# Fitting an antibody to an acidic helical surface

How do you cover exposed hydrophobic side chains when carboxylates crowd around them? Burying the former is favorable, but stripping water from the latter is costly. That is the problem facing an antibody Fv at this largely helical site on a CbrC family protein from Pectobacteriaceae. Every structure, gain and loss described here is computed rather than measured.

Target sequence, possibly one domain of the protein: MPNPFTASWSRSGNLLCHGNWIIHYQGRVFELPEKYREQHLGTLGIYSVIDPDDELYRDGLDEDDWILENVDWLADCFELHQVPIEECYFRFFYQAVNPQDWRCTSCAGCM

Starting Fv: VH: QVQLVQSGAEVKKPGASVKVSCKAFGYTFLTSAIHWVRQAPGQGLEWVGWIILIIDMKNYAQKFQGRVTMTRDTSISTAYMELSRLRSDDTAVYYCARELRARDDDQIWGQGTMVTVSS VL: DIQMTQSPSSVSASVGDRVTIACRASESINTELNWYQQRPGKAPQLLIYAASNLASGVPSRFSGSGSGTDFTLTINSLQPEDFATYYCQQHYSLLYTFGGGTKLEIK

In silico complex, binder last:
Amino acid sequence: MPNPFTASWSRSGNLLCHGNWIIHYQGRVFELPEKYREQHLGTLGIYSVIDPDDELYRDGLDEDDWILENVDWLADCFELHQVPIEECYFRFFYQAVNPQDWRCTSCAGCM
Amino acid sequence: QVQLVQSGAEVKKPGASVKVSCKAFGYTFLTSAIHWVRQAPGQGLEWVGWIILIIDMKNYAQKFQGRVTMTRDTSISTAYMELSRLRSDDTAVYYCARELRARDDDQIWGQGTMVTVSS
Amino acid sequence: DIQMTQSPSSVSASVGDRVTIACRASESINTELNWYQQRPGKAPQLLIYAASNLASGVPSRFSGSGSGTDFTLTINSLQPEDFATYYCQQHYSLLYTFGGGTKLEIK
Repeated sequence: MPNPFTASWSRSGNLLCHGNWIIHYQGRVFELPEKYREQHLGTLGIYSVIDPDDELYRDGLDEDDWILENVDWLADCFELHQVPIEECYFRFFYQAVNPQDWRCTSCAGCM
Repeated sequence: QVQLVQSGAEVKKPGASVKVSCKAFGYTFLTSAIHWVRQAPGQGLEWVGWIILIIDMKNYAQKFQGRVTMTRDTSISTAYMELSRLRSDDTAVYYCARELRARDDDQIWGQGTMVTVSS
Repeated sequence: DIQMTQSPSSVSASVGDRVTIACRASESINTELNWYQQRPGKAPQLLIYAASNLASGVPSRFSGSGSGTDFTLTINSLQPEDFATYYCQQHYSLLYTFGGGTKLEIK
């Protein structure tokens, strides 16, 4: 089955650190909580531009660890957006975000 | 206010199975992970696995793969650990614990369940 | 999996003493280490989280330090209620592991 989530970043190039997440579930807007909208979500995808051995930036988690850390707030989002509260949808979300998660971190001044 | 209450002591023969329950009171059960930890008499603590209750997602210590099953019944706020093909060295107190990651110091442990495996 | 080694395995001490317990990880775990106190017949209780932070209600005579592979729990001015077994535990990996424990006994 195709992933029902799509995720992208609103900016490119020199403006990456001024962007925000654009996420859809089955074509409908899926809004993140305010504190997550303009920053990386801590998947392994951040290591496209961050050294995984750099202790200052060791935030990236694999799928299982990420779900363990984020299930409580993401479950609230799923309920709000009528996404089934099931393991496979949490994995779908991670898999949609992970390839894009480097985008904020690729701007060296991303704050 | 918040507590985990476990089922009572069990005596089993080698080769049998045991199912220990862990009932949660006074908090939102579903969004936490429940860990199972055991302690053989006079020995240290040994982690068995965790279950994320809301999504039934599980991870077991390699030593217990194939013998342990963790489940839950969300309607009664209860987590379960079942251990099969019991051996005498499975004799231990089995604890459940709600463990939050490092930013949260509000851990809750059950009182423990003694499981004795003897012929 | 990450092995946690505690030393010493036991300590005899008197009320008022200063006690130091060591924990070593087989690979770097940054600061993702907890310390637990367990009294006889009781469940473990969290004492220190993230290597150096006191859990709620823990007296200031307890302190933790370290990062990477070498960690220390220190008890200053030992009290009667401190005679217990102490465990370190890493949560850097999904596969959590405990140290072997350090039993603190009254002399």

Numbering runs sequentially along each chain, without an antibody scheme. Initially, heavy-chain CDR-H2 covers target I67, L68, V71, I85 and F90, while heavy-chain R101 pairs with target D65 and E69. Each design is built on and compared with the best so far, the incumbent.

## CDR-H3 and its neighbors

Heavy-chain R101->L with light-chain N30->Y ranks far worse. In the incumbent, R101 lies against target L68 as well as forming its salt bridges, and N30 hydrogen-bonds to target R58. The variant cannot be placed reliably, so blaming lost charge pairing is only an inference.

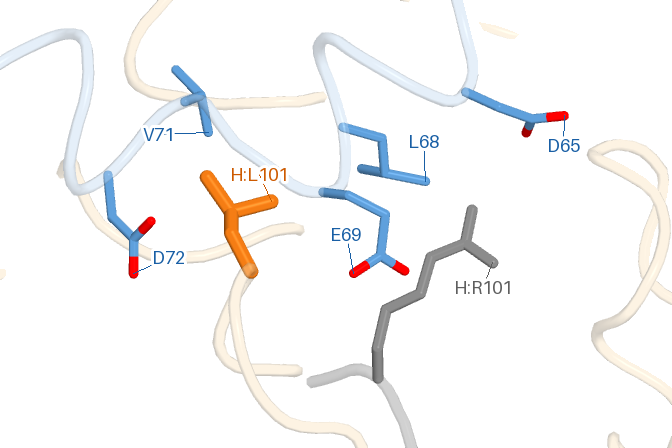
Heavy-chain R101->L overlaid on the earlier pose, with the old side chain gray, the new orange, and target D65, L68 and E69 blue. Only one of the repeated predictions is pictured each time, with dashes for its possible hydrogen bonds; the discussion ignores those that don't recur across predictions.

Heavy-chain T31->A and R101->G with light-chain Y96->F score far below the incumbent. T31 originally rests on target D72, and Y96 grazes target L68. No dependable pose emerges; glycine can replace neither arginine's charge nor its reach, though any of these substitutions could contribute.

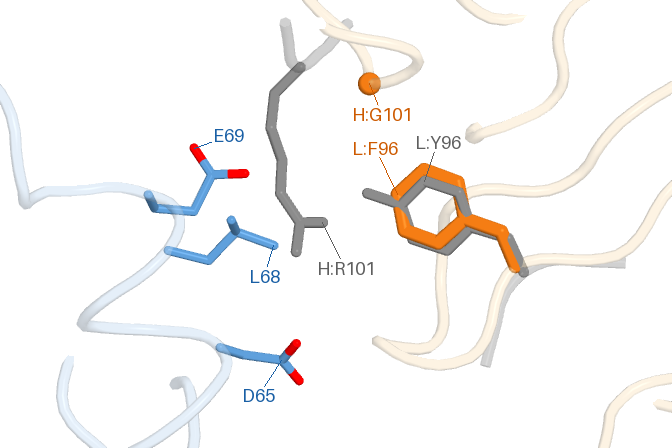
Heavy-chain R101->G and light-chain Y96->F overlaid on the earlier pose near target D65, L68 and E69.

Heavy-chain I54->L and A102->K rank better and are carried forward. Leucine covers target I85 as isoleucine does, position 102 has no persistent contact before or after, and heavy-chain W50 loses its packing on target L68. These contacts do not explain the gain.

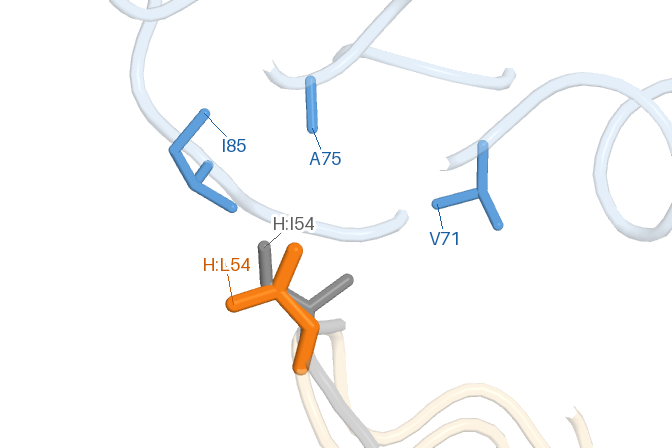
Heavy-chain I54->L beside target V71, A75 and I85.

## CDR-H2 around target E87

Heavy-chain I55->K with light-chain Y96->V is predicted to weaken binding greatly. I55 sits against target I85, E86, E87 and F90, whereas Y96 only brushes target L68. The new pose is uncertain, but lysine plausibly suits the hydrophobic patch poorly despite the nearby glutamates.

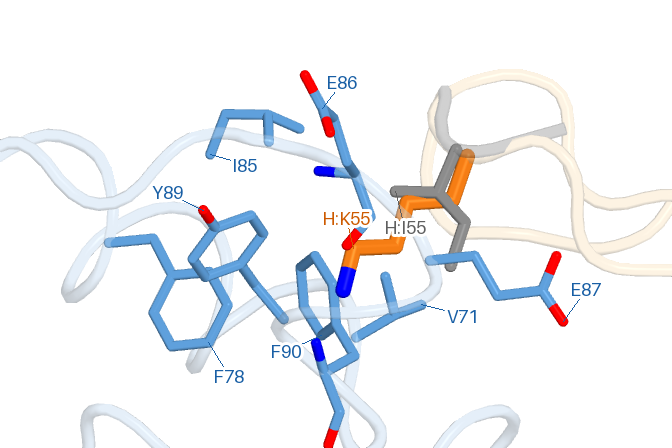
Heavy-chain I55->K overlaid on the earlier pose near target I85, E86, E87 and F90.

With heavy-chain M57->G and R101->W, the modelled interaction gets much weaker. The incumbent's methionine spans target D64, I67 and E87. Glycine removes that side chain and tryptophan cannot form arginine's salt bridges, which may be why no clear pose is found.

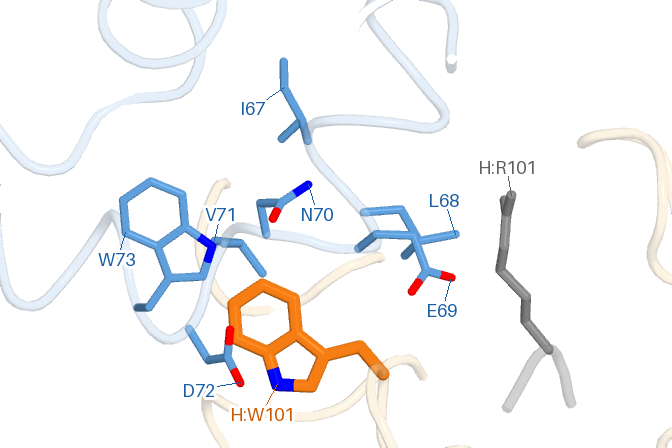
Heavy-chain R101->W overlaid on the earlier pose near target L68, E69 and D72.

Heavy-chain M57->Q and R101->H are far inferior by the score, and their placement is unresolved. Glutamine has roughly methionine's length but offers target I67 a polar end. Histidine, short and mostly neutral, is probably a poor partner for target D65 and E69.

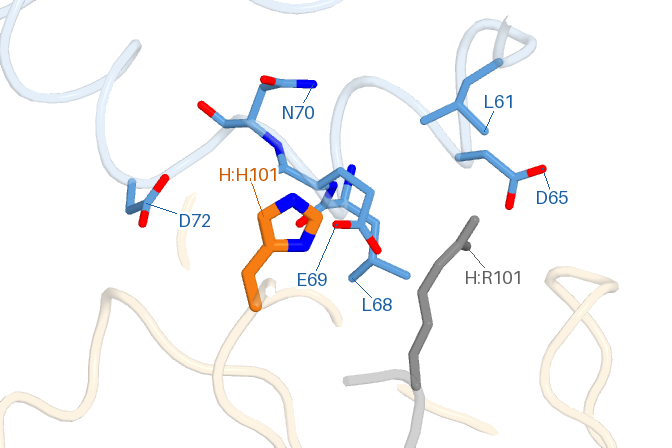
Heavy-chain R101->H overlaid on the earlier pose near target D65, L68 and E69.

Heavy-chain M57->Y with light-chain Y96->N ranks far worse, again without a trustworthy pose. A rigid ring may not fit where methionine bends along target I67. Alternatively, Y96 may support the antibody's loops despite hardly reaching the target.

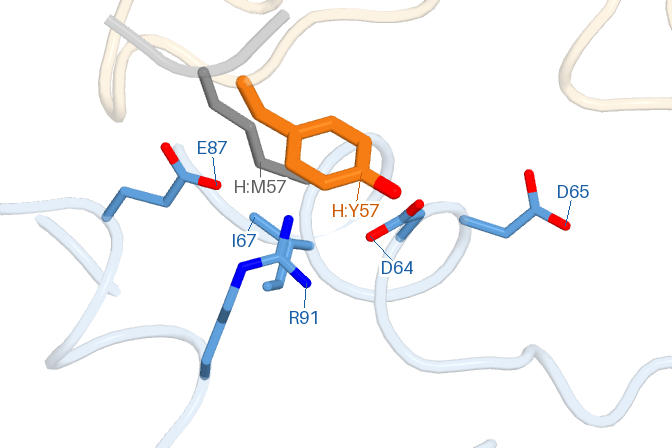
Heavy-chain M57->Y overlaid on the earlier pose near target D64, I67 and E87.

## CDR-H1 and the interface margins

Heavy-chain L30->R, A33->I and I52->L are predicted to strengthen binding, giving a new incumbent. L30 has no lasting contact, but R30 forms salt bridges with target D72, D76 and E79, spaced along one helical face. Position 33 still skims target L68, while L52 adds target V71 to its L68 contact. Heavy-chain W50 and light-chain L94 also gain packing on L68. Charge pairing is an attractive explanation, but it cannot be separated from the repacking.

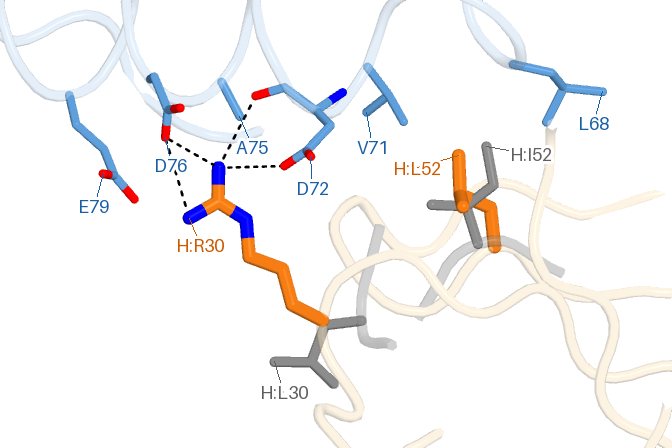
Heavy-chain L30->R and I52->L with target L68, V71, D72, D76 and E79.

Heavy-chain D56->G and D104->P score above the incumbent and are kept. Position 56 still only grazes target E87, and position 104 has no stable contact either way. Contacts offer no explanation; shedding negative charge near an acidic target, or reshaping the loops, might help.

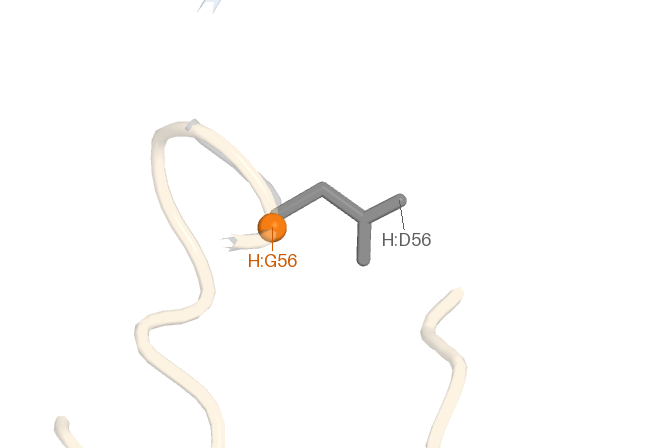
Heavy-chain D56->G, with no target residue near enough to draw.

## Around target L68, V71 and I85

Heavy-chain W50->I and R101->W rank worse. The smaller I50 loses contact with target L68, and heavy-chain I55 slips off target I85. W101 still lies on target L68 but trades the salt bridge to E69 for a hydrogen bond. Both reduced packing and lost charge could matter.

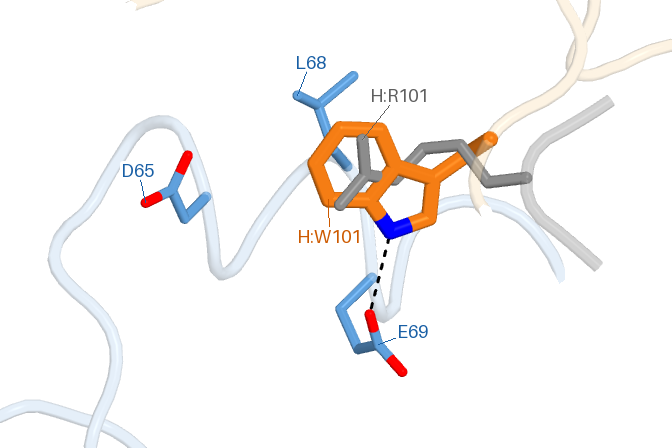
Heavy-chain R101->W beside target D65, L68 and E69.

With heavy-chain T31->S and L100->V plus light-chain L94->F, the modelled interaction gets weaker. L94 nestles against target D64, D65 and L68, whereas F94 merely brushes D65, suggesting that the ring fits poorly. Packing on target D72 dwindles to a light touch with S31, and position 100 stays unengaged. Heavy-chain I55 also exchanges target V71 for E86.

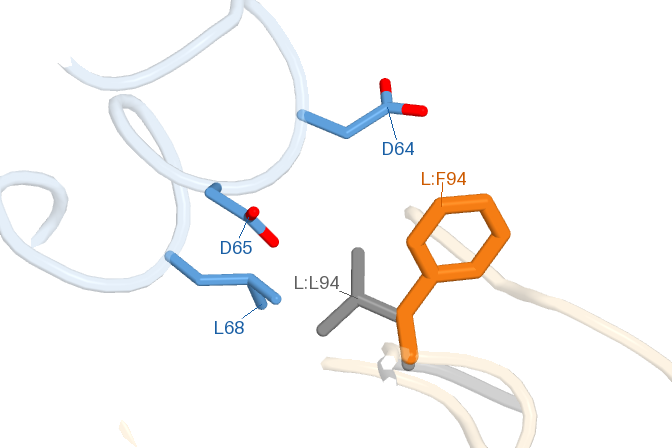
Light-chain L94->F beside target D64, D65 and L68.

Heavy-chain T31->V and I55->T are inferior by the score. V31 keeps target D72 and adds V71, but T55 lets go of target V71 and I85, retaining E87 and F90. The smaller, more polar threonine probably covers this patch less well.

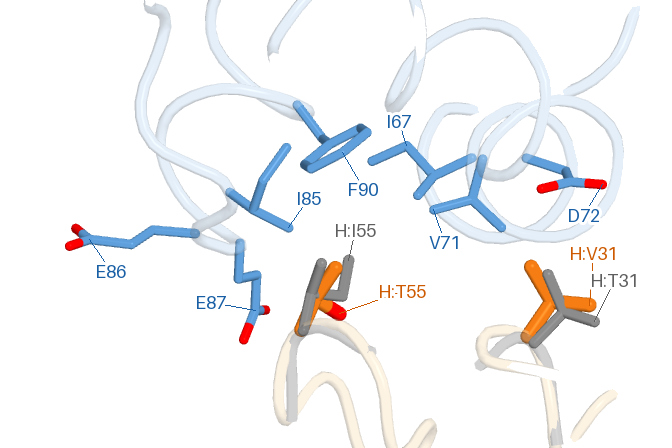
Heavy-chain I55->T and T31->V with target V71, D72, I85, E87 and F90.

Heavy-chain L54->D and N59->D score far below the incumbent. L54 covers target I85 and N59 skims target D64, but the variant has no reliable pose. Carboxylates would be expected to pay for desolvation at the first site and meet repulsion at the second.

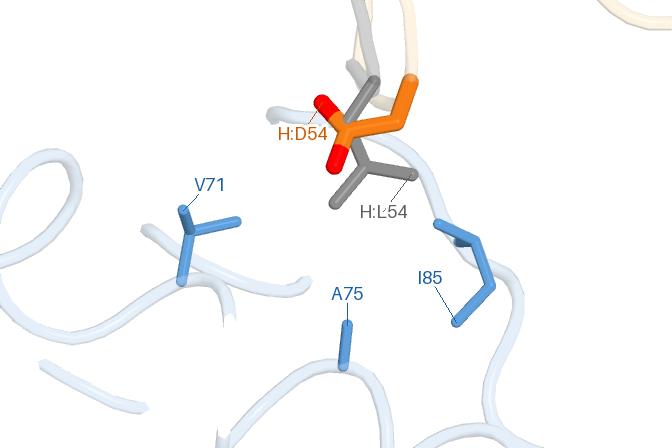
Heavy-chain L54->D with target V71, A75 and I85.

Heavy-chain I55->L and R101->D are predicted to weaken binding. L55 preserves isoleucine's contacts and adds target E86. D101, however, disengages from target L68 and E69, making charge reversal the likelier culprit. Heavy-chain M57 also loses target D64 and L68, and heavy-chain R30 loses its hydrogen bond to the target D72 backbone.

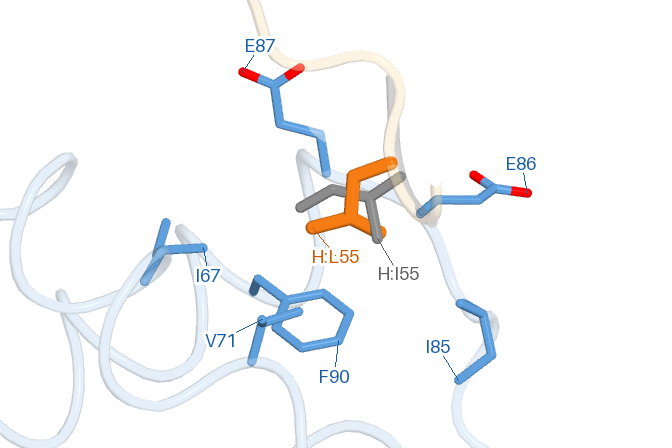
Heavy-chain I55->L among target V71, I85, E86, E87 and F90.

## Around target D72

Heavy-chain T31->S with light-chain L95->P ranks far worse. Serine replaces packing on target D72 with a hydrogen bond, and heavy-chain R101 gains one to the target L68 backbone. Meanwhile, heavy-chain R30 loses its D72 salt bridge, heavy-chain I55 leaves target I85, and light-chain L94 leaves target D64. Position 95 has no sustained contact in either design, so proline may act by distorting CDR-L3.

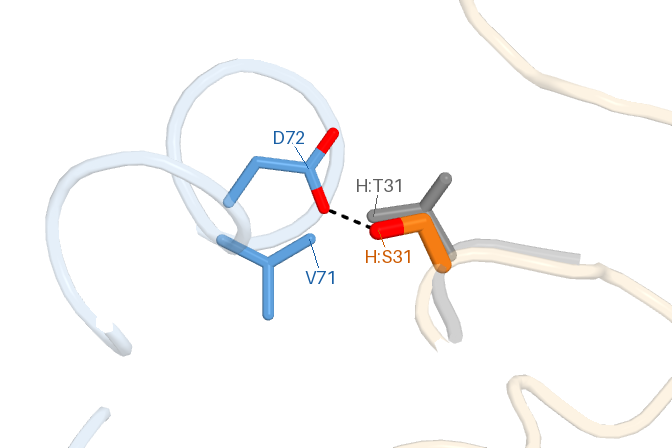
Heavy-chain T31->S beside target V71 and D72.

Heavy-chain T31->S and R101->I score below the incumbent. I101 retains packing on target L68 but cannot pair with E69. S31 again hydrogen-bonds to target D72, while heavy-chain R30 loses that salt bridge and heavy-chain I55 loses target I85. The new hydrogen bond apparently does not repay these losses.

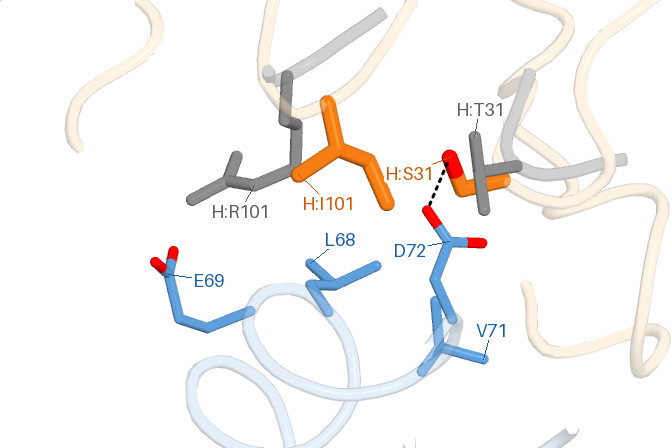
Heavy-chain R101->I and T31->S with target L68, E69, V71 and D72.

## The whole interface

The best design carries heavy-chain L30->R, A33->I, I52->L, I54->L, D56->G, A102->K and D104->P, with the light chain unchanged. It ranks far better than the start, and its interface is confidently predicted.

Final Fv: VH: QVQLVQSGAEVKKPGASVKVSCKAFGYTFRTSIIHWVRQAPGQGLEWVGWILLLIGMKNYAQKFQGRVTMTRDTSISTAYMELSRLRSDDTAVYYCARELRKRPDDQIWGQGTMVTVSS VL: DIQMTQSPSSVSASVGDRVTIACRASESINTELNWYQQRPGKAPQLLIYAASNLASGVPSRFSGSGSGTDFTLTINSLQPEDFATYYCQQHYSLLYTFGGGTKLEIK

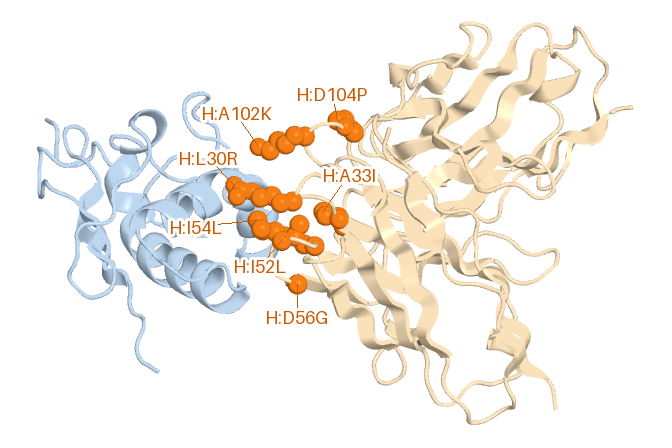
The final complex, with the target pale blue, the binder pale orange and substituted side chains as orange spheres.

The predictions favor a hydrophobic center flanked by positive charge. Heavy-chain W50, L52, L54, I55 and M57 supply sizeable nonpolar side chains over target I67, L68, V71, I85 and F90. Light-chain L94 extends that cover with an aliphatic side chain, and heavy-chain T31 rests on target D72. Long cationic side chains suit the margins: heavy-chain R30 pairs with target D72, D76 and E79, heavy-chain R101 pairs with target E69, and heavy-chain K102 now hydrogen-bonds to the E69 backbone.

The predictions disfavor designs that replace heavy-chain R101, make the CDR-H2 contact residues small or polar, add carboxylates, or alter light-chain positions 94 to 96. Because every design changes several residues together, these preferences remain inferences about any single position.